# Minibinder variants against a DUF309 domain-containing protein from Desulfovibrio subterraneus

Target sequence: MTAAGRTAKHAHLSAPLSEAERHLLTDEGIRLWNQGAWFACHEAFEALWMAETEQHRDVYKALIQMAAAMHHAERGNNTGAARLFNRACHLLQMRTTSADAAIGIDLVPALHWLQSVVHIVNEANTTTSPPPFRLKRL

Starting binder sequence: MHLYVEVKKKDENKFEEQLEETLESNGYDFVGFVLVIEGSKSNIVRIGSFSLEGVLDAIKKAPVWKLVESAEIA

Predicted starting complex, target first:
């Protein structure tokens, strides 16, 4: 066995979440995002990400990056925020058509919001905050 | 448990960029970090990962380690 066989590892995952736990944590992530509680929102979506064993892990990754980007923006780190908004936008663009239903979040308006945010944050010398945006269930 | 890393404020963006490169080249997901403690010259950030010990090992072996003031899994 070559060292190449060890380049991708998942050493620790949280215990699997039940469907009910997943739904409650999804609702909590949405609520925290809508309250502007970026740190706590990041934690909620991180827990979903760590429990995800299927093809939608990149969607949770995007949601985590959105929350982390808002956290950076709130701290005045616009360079860090812009980097993460761009990454999250790419991840949502690349999601499968079944992702929204599978995770239970309406991601079409989230992607449209990210595209507008990316335009705003990439403007030179702007300190304009991202516009408010609500996540919602499907 | 979480991975906490201390980094100088001036290095935070460079650290995040190099962290992304290190994690992805070692097959780990990069999801960014959040600030948990703001100091006068350094911050402590929390890094999300599936494999905290594997990520810490990868960081220690990469150029990004030069930006790390301290690291702890707690």
């Amino acid at each position: 066995m070559t060292a190449a066989g060890r380049t991708a590892k998942h050493a620790h995952l949280s215990a699997p979440l039940s469907e009910a736990e997943r739904h409650l944590l999804t609702d909590e992530g949405i609520r925290l995002w809508n309250q502007g509680a970026w740190f706590a929102c990041h934690e909620a979506f991180e827990a979903l990400w760590m429990a995800e064993t299927e093809q939608h892990r990149d969607v949770y990754k995007a949601l985590i990056q959105m929350a982390a980007a808002m956290h950076h923006a709130e701290r005045g780190n616009n360079t860090g925020a812009a980097r993460l908004f761009n990454r999250a936008c790419h991840l949502l663009q690349m999601r499968t058509t079944s992702a929204d239903a599978a995770i239970g979040i309406d991601l079409v308006p989230a992607l449209h919001w990210l595209q507008s945010v990316v335009h705003i944050v990439n403007e030179a010398n702007t300190t304009t905050s991202p516009p408010p945006f609500r996540l919602k269930r499907l | 448990m979480h991975l906490y890393v201390e980094v100088k404020k001036k290095d935070e963006n460079k650290f995040e960029e190099q962290l992304e490169e290190t994690l992805e080249s070692n097959g780990y997901d990069f999801v960014g970090f959040v600030l948990v403690i703001e100091g006068s010259k350094s911050n402590i950030v929390r890094i999300g990962s599936f494999s905290l010990e594997g990520v810490l090992d990868a960081i220690k072996k990469a150029p990004v380690w030069k930006l790390v003031e301290s690291a702890e899994i707690a």

All structures and effects on binding described here were computed, and none has been tested experimentally.

## 1. E12→F and D29→T

The binder mutations E12→F and D29→T were predicted to weaken binding greatly. In the parent sequence, E12 in helix 1 formed a salt bridge with target R75 and a hydrogen bond to N77, while loop residue D29 paired with target R57 and K61 and hydrogen-bonded to W49. The variant could not be placed reliably, possibly because both negative charges were gone.

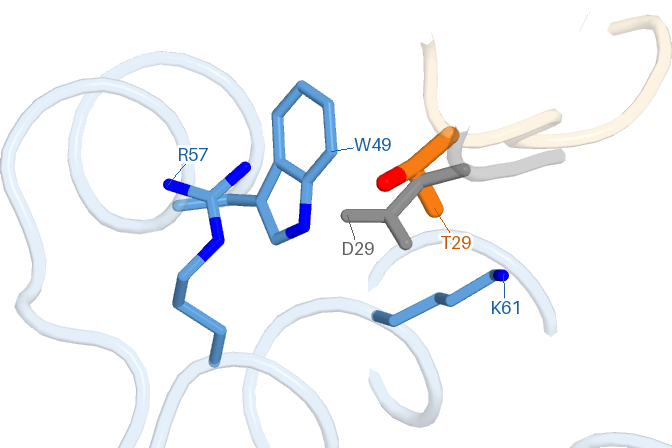
D29→T near target W49, R57 and K61, with the old side chain gray, the new one orange and target residues blue. In every panel, a dashed line is a polar contact in that particular model; the text goes by what most predictions agree on, which may be fewer bonds.

## 2. G27→L and D29→H

Combining G27→L with D29→H ranked far worse and left the binding mode uncertain. Binder G27, in a loop, had only grazed target T7, A8 and K9. Leucine may have restricted this loop, or histidine may have been a poor partner for target R57 and K61.

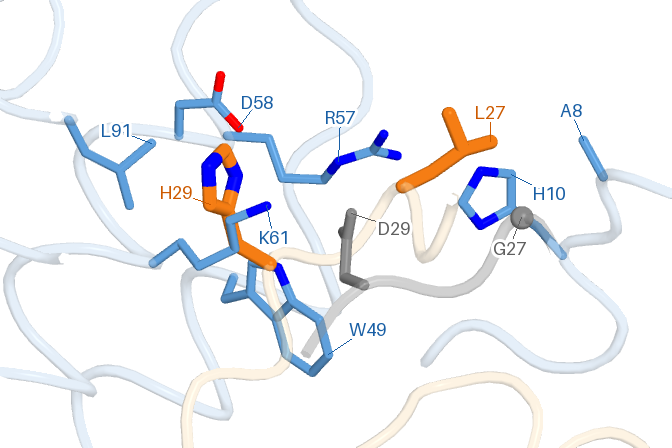
G27→L and D29→H, overlaid on the parent pose, with target residues including A8, W49, R57 and K61.

## 3. N13→Q

N13→Q was predicted to bind worse. In helix 1, the binder's asparagine had hydrogen-bonded to target N77 and rested against T79. Glutamine retains the amide but adds a methylene, so the lack of a dependable model suggested that reach mattered here.

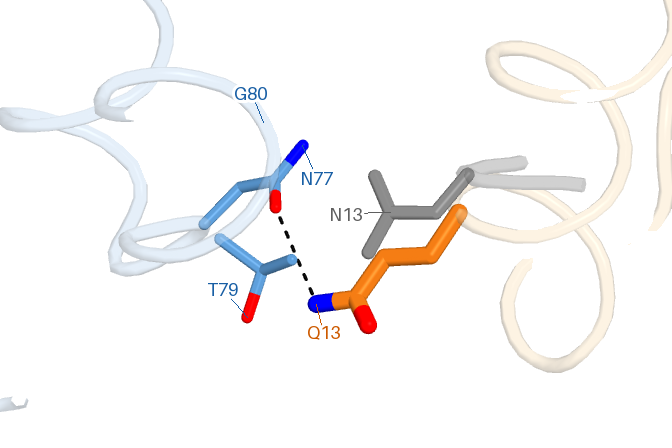
N13→Q beside target N77, T79 and G80.

## 4. R46→I

With R46→I, the binder underperformed severely in silico and had no well-defined placement. The arginine in strand 3 had formed salt bridges with target E43 and E46 and a hydrogen bond to H42. Isoleucine can make none of these, probably leaving the acidic patch without a partner.

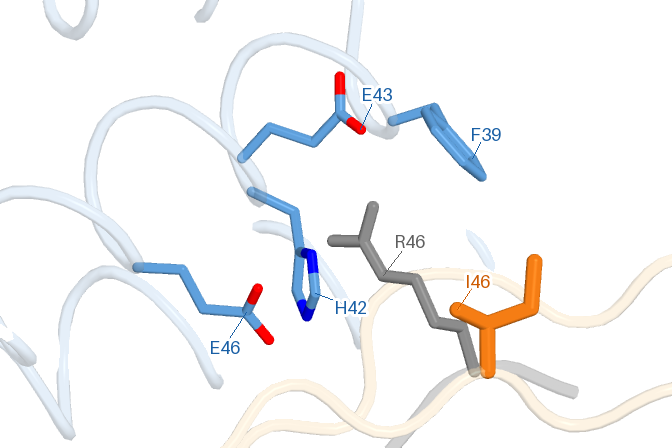
R46→I, overlaid on the parent pose, with target F39, H42, E43 and E46.

## 5. F30→H

F30→H was predicted to destabilize the complex strongly, and no trustworthy arrangement emerged. Binder F30, in a loop, had lain against target L84 and R87 while its backbone hydrogen-bonded to Q65. The smaller, more polar histidine ring presumably suited that surface less well.

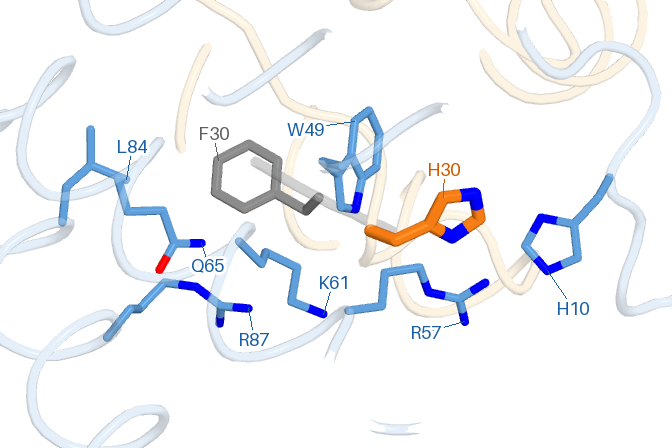
F30→H, overlaid on the parent pose, with target residues including Q65, L84 and R87.

## 6. E12→L and F30→I

The E12→L, F30→I variant ranked far below the parent sequence, with its position on the target unresolved. Leucine could not reproduce the salt bridge to target R75, and isoleucine, although hydrophobic, lacked the flat ring that had met target L84 and R87. Either loss could have been responsible.

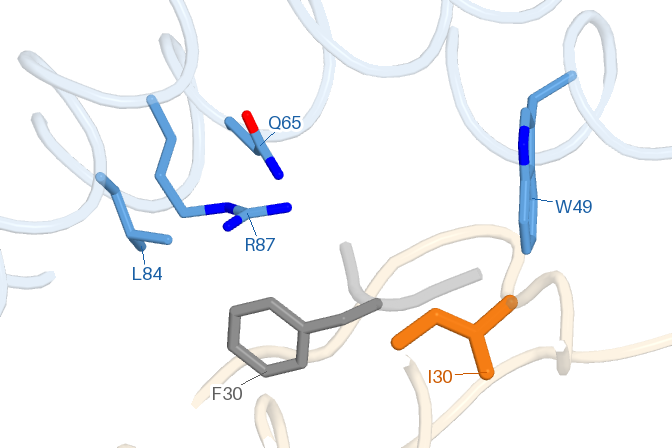
F30→I, overlaid on the parent pose, with target W49, Q65, L84 and R87.

## 7. D29→N and V34→M

Much weaker binding was predicted for D29→N with V34→M. Asparagine preserved the shape of binder D29 but not its charge, while methionine lengthened a strand 2 side chain that had fitted against target F39, H42 and H71. No reliable complex was obtained, and the two effects could not be separated.

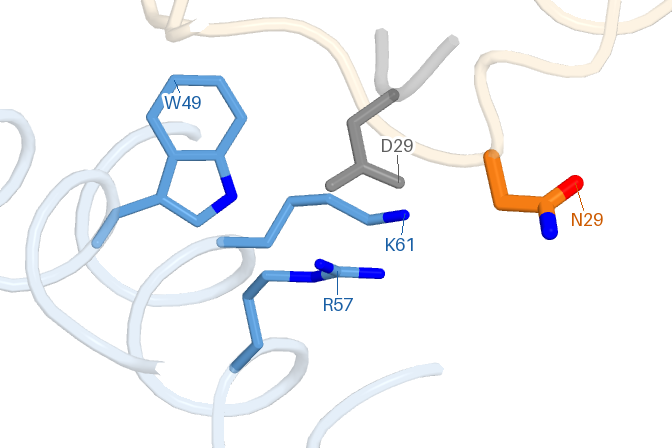
D29→N, overlaid on the parent pose, with target W49, R57 and K61.

## 8. E24→Y and G32→W

Together, E24→Y and G32→W ranked far worse. The first removed a salt bridge from helix 1 to target R87, and the second put the largest side chain into strand 2, where glycine had scarcely reached target L84. The model was too uncertain to show whether lost charge or added bulk was the cause.

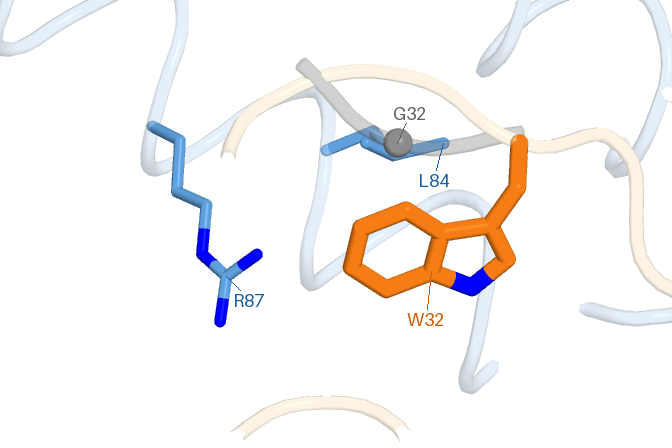
G32→W beside target L84 and R87.

## 9. E6→K and F50→D

The variant carrying E6→K and F50→D was predicted to bind far more tightly and became the parent sequence. Binder position 6, in strand 1, made no persistent target contact before or after. Loop residue F50 had lain against target L13, W49, M50 and R57, whereas aspartate kept the W49 contact and formed a salt bridge with R57.

Elsewhere, binder E16 gained contacts with target G80 and R83, and binder R46 lost its hydrogen bond to target H42. The new charge pair was a plausible source of the gain, although neither mutation was tried alone.

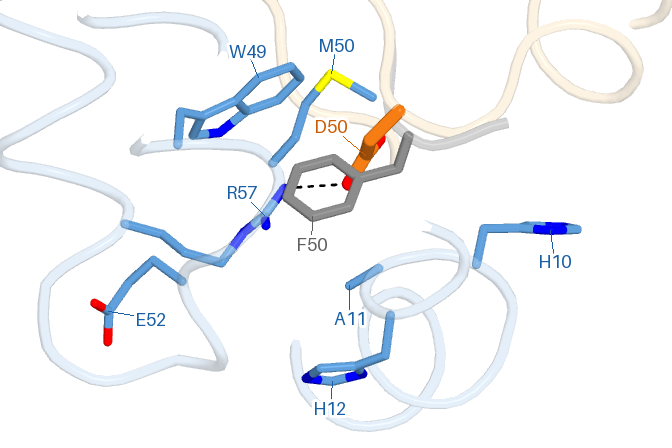
F50→D with target residues including W49, M50 and R57.

## 10. G48→K

G48→K was predicted to bind much worse. The strand 3 glycine had made only marginal contact with target E46 and W49, whereas lysine formed a salt bridge with E46 and touched M50. However, binder D29 lost its hydrogen bond to target W49, and binder E16 traded contacts with target G80 and R83 for a hydrogen bond to H72. Accommodating the long side chain may have cost more than the salt bridge returned.

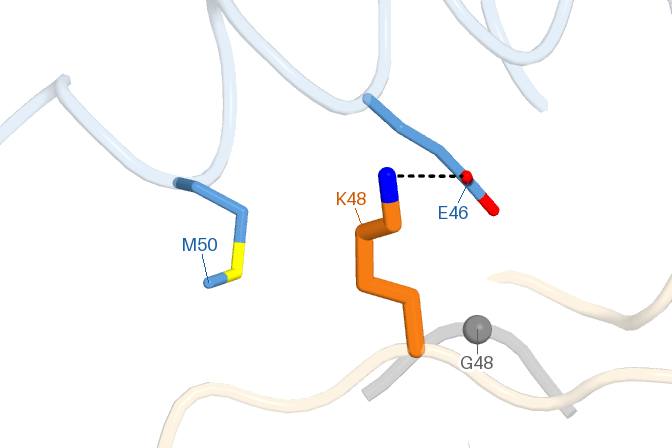
G48→K beside target E46 and M50.

## 11. E17→I

E17→I left predicted binding essentially unchanged and was not retained. Like glutamate, isoleucine at this helix 1 position rested against target R83. Neighboring binder E16 lost its contact with target G80 but formed a salt bridge with R83, suggesting that other acidic residues could satisfy this arginine.

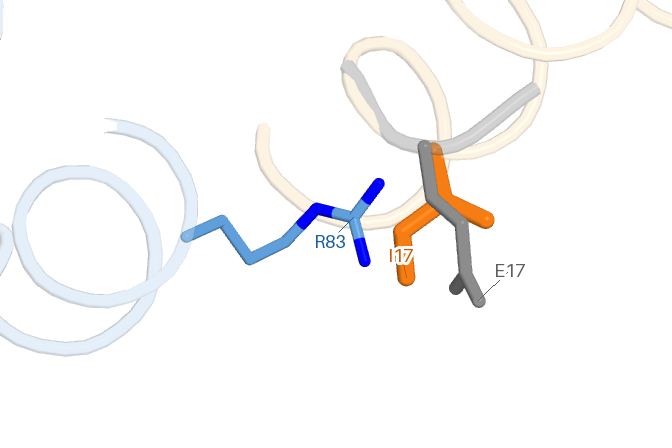
E17→I beside target R83.

## 12. E17→D and F33→V

Pairing E17→D with F33→V underperformed by a wide margin in silico. Binder D17 formed a salt bridge with target R83. In strand 2, V33 kept the backbone hydrogen bond to target H72 but lost the ring's packing against it. Binder V34 gained contact with target A68, while D29 lost interactions with target W49 and K61. Reduced packing was a possible explanation, though this pair could not establish it.

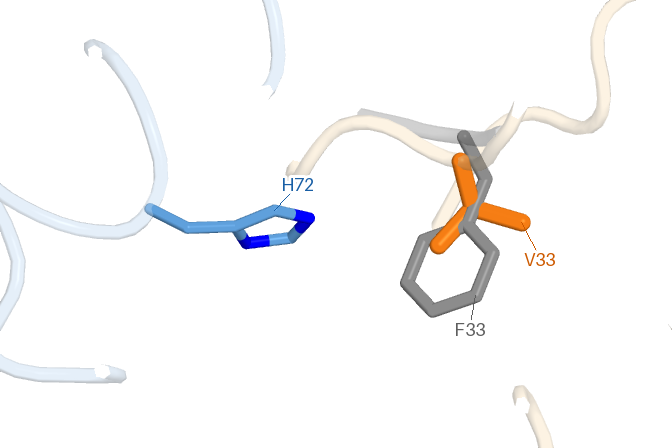
F33→V beside target H72.

## 13. E12→Q and E24→L

E12→Q with E24→L was predicted to be strongly destabilizing, and the binder's placement became unreliable. The two glutamates, at opposite ends of helix 1, had paired with target R75 and R87. Neither replacement was charged, so the helix may have lost its anchoring to this basic surface.

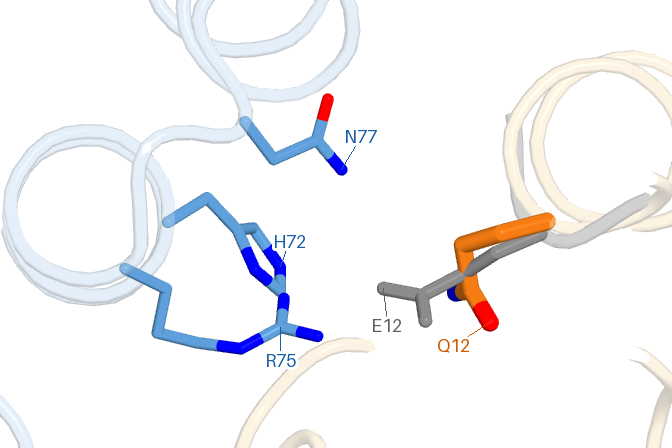
E12→Q, overlaid on the parent pose, with target H72, R75 and N77.

## 14. E20→I and L35→Y

The E20→I, L35→Y variant ranked much worse. In helix 1, isoleucine touched target R83 but gave up glutamate's salt bridges to R83 and R87. In strand 2, tyrosine lay against target H72 and R75, without the former backbone hydrogen bond to H71. The binder shifted, and its N13 lost contact with target N77 and T79. New hydrogen bonds from binder H2 and E16 apparently did not compensate.

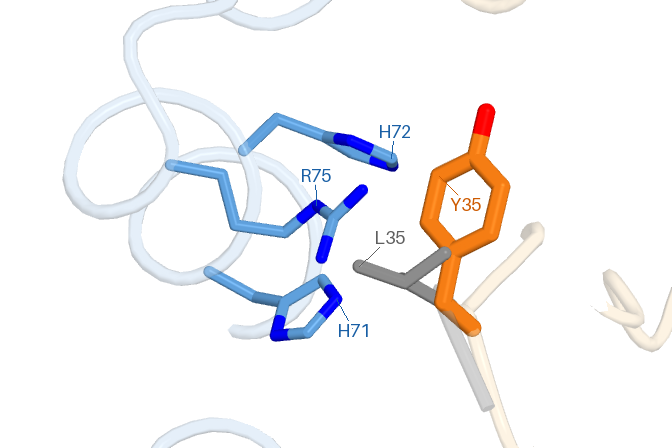
L35→Y beside target H71, H72 and R75.

## 15. G32→Y

G32→Y was predicted to bind better and was carried forward as the parent sequence. Tyrosine packed against target L84, which glycine had hardly reached, probably burying more hydrophobic surface. Binder H2 and E16 also gained hydrogen bonds to target E46 and H72, respectively, although E16 and D29 lost some packing. Bulk at binder position 32 was therefore tolerable, so variant 8 may have reflected either tryptophan specifically or the loss of binder E24.

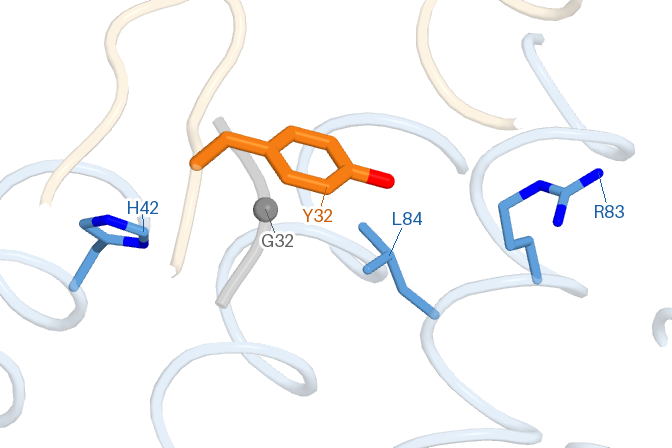
G32→Y with target H42, R83 and L84.

## 16. E17→D

On its own, E17→D ranked about level with the parent sequence and was not adopted. Aspartate preserved the salt bridge to target R83 that glutamate made in this parent, though not its packing. Binder N13 gained a backbone hydrogen bond to that arginine, while binder E20 lost its salt bridge to it. Although the parents differed, this pointed to F33→V as the likelier liability in variant 12.

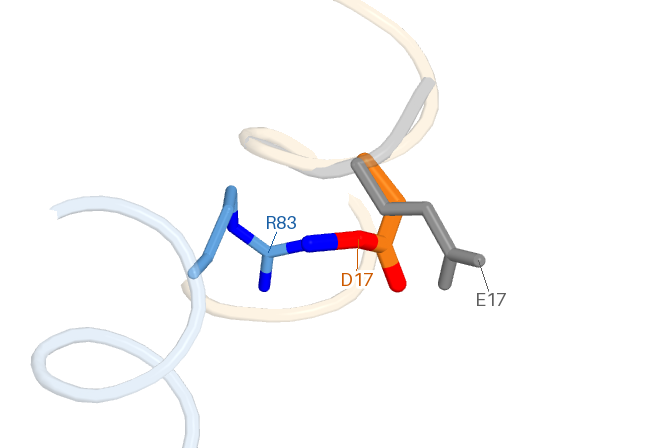
E17→D beside target R83.

## 17. E24→K and Y32→R

Introducing E24→K and Y32→R was predicted to weaken binding sharply and yielded no credible complex. Lysine reversed the charge facing target R87, and arginine replaced the ring against target L84. Repulsion and lost packing may both have contributed.

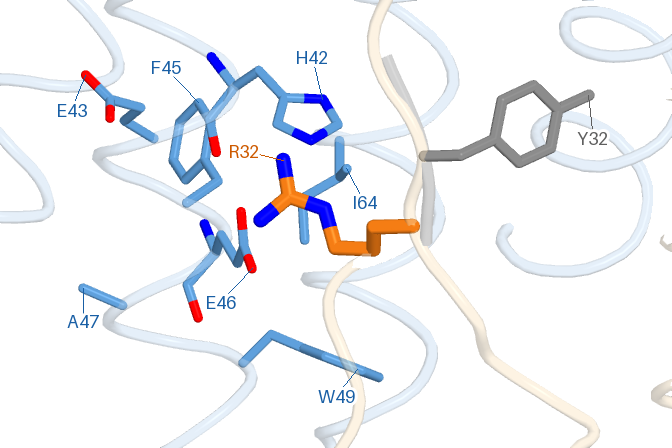
Y32→R, overlaid on the parent pose, with target residues including H42, E46, W49 and I64.

## 18. V34→S

V34→S made no appreciable difference in silico and was not kept. Serine lost valine's packing against target H72 but maintained the backbone hydrogen bond to H71, while binder E12 lost its hydrogen bond to target N77. In this parent, position 34 appeared to contribute mainly through its backbone.

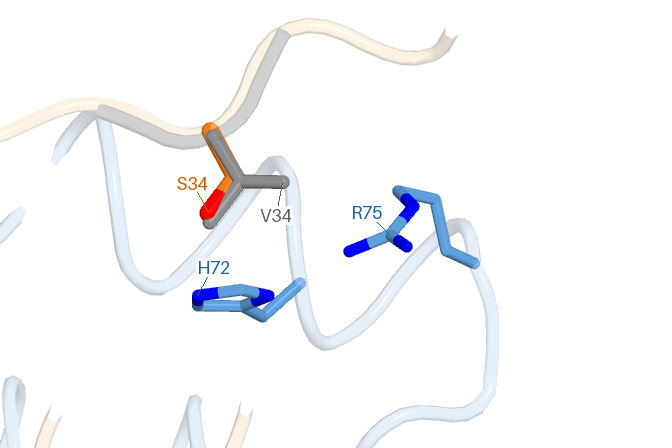
V34→S beside target H72 and R75.

## Final design and target preferences

The best design, variant 15, carried E6→K, G32→Y and F50→D. It had a confidently modeled interface and was predicted to bind far better than the starting binder.

Final binder sequence: MHLYVKVKKKDENKFEEQLEETLESNGYDFVYFVLVIEGSKSNIVRIGSDSLEGVLDAIKKAPVWKLVESAEIA

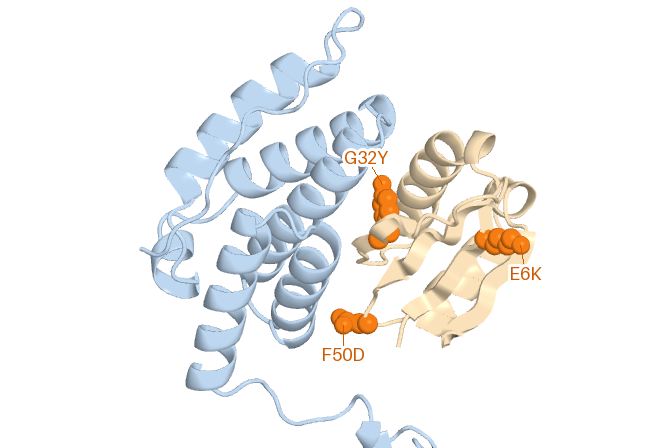
The final complex, with the target pale blue, the binder pale orange and side chains that differ from the start as orange spheres.

The predictions favored complementary charges. Binder E12 paired with target R75, E20 with R83 and R87, E24 with R87, D29 with R57 and K61, and D50 with R57. Evidence for these acidic residues came only from paired mutations. Single mutations supported arginine at binder position 46, facing target E43 and E46, and the short amide of binder N13, facing target N77.

Around strand 2, the predictions favored aromatic side chains: binder F30, Y32 against target L84, and probably F33, which in the final model lay among target W38, F39, H42, A68 and H71. Binder positions 17 and 34 tolerated some substitution. The models argued against removing the charge pairs above, shrinking these rings, lengthening binder N13, or replacing binder G48 with lysine, even though that added a salt bridge.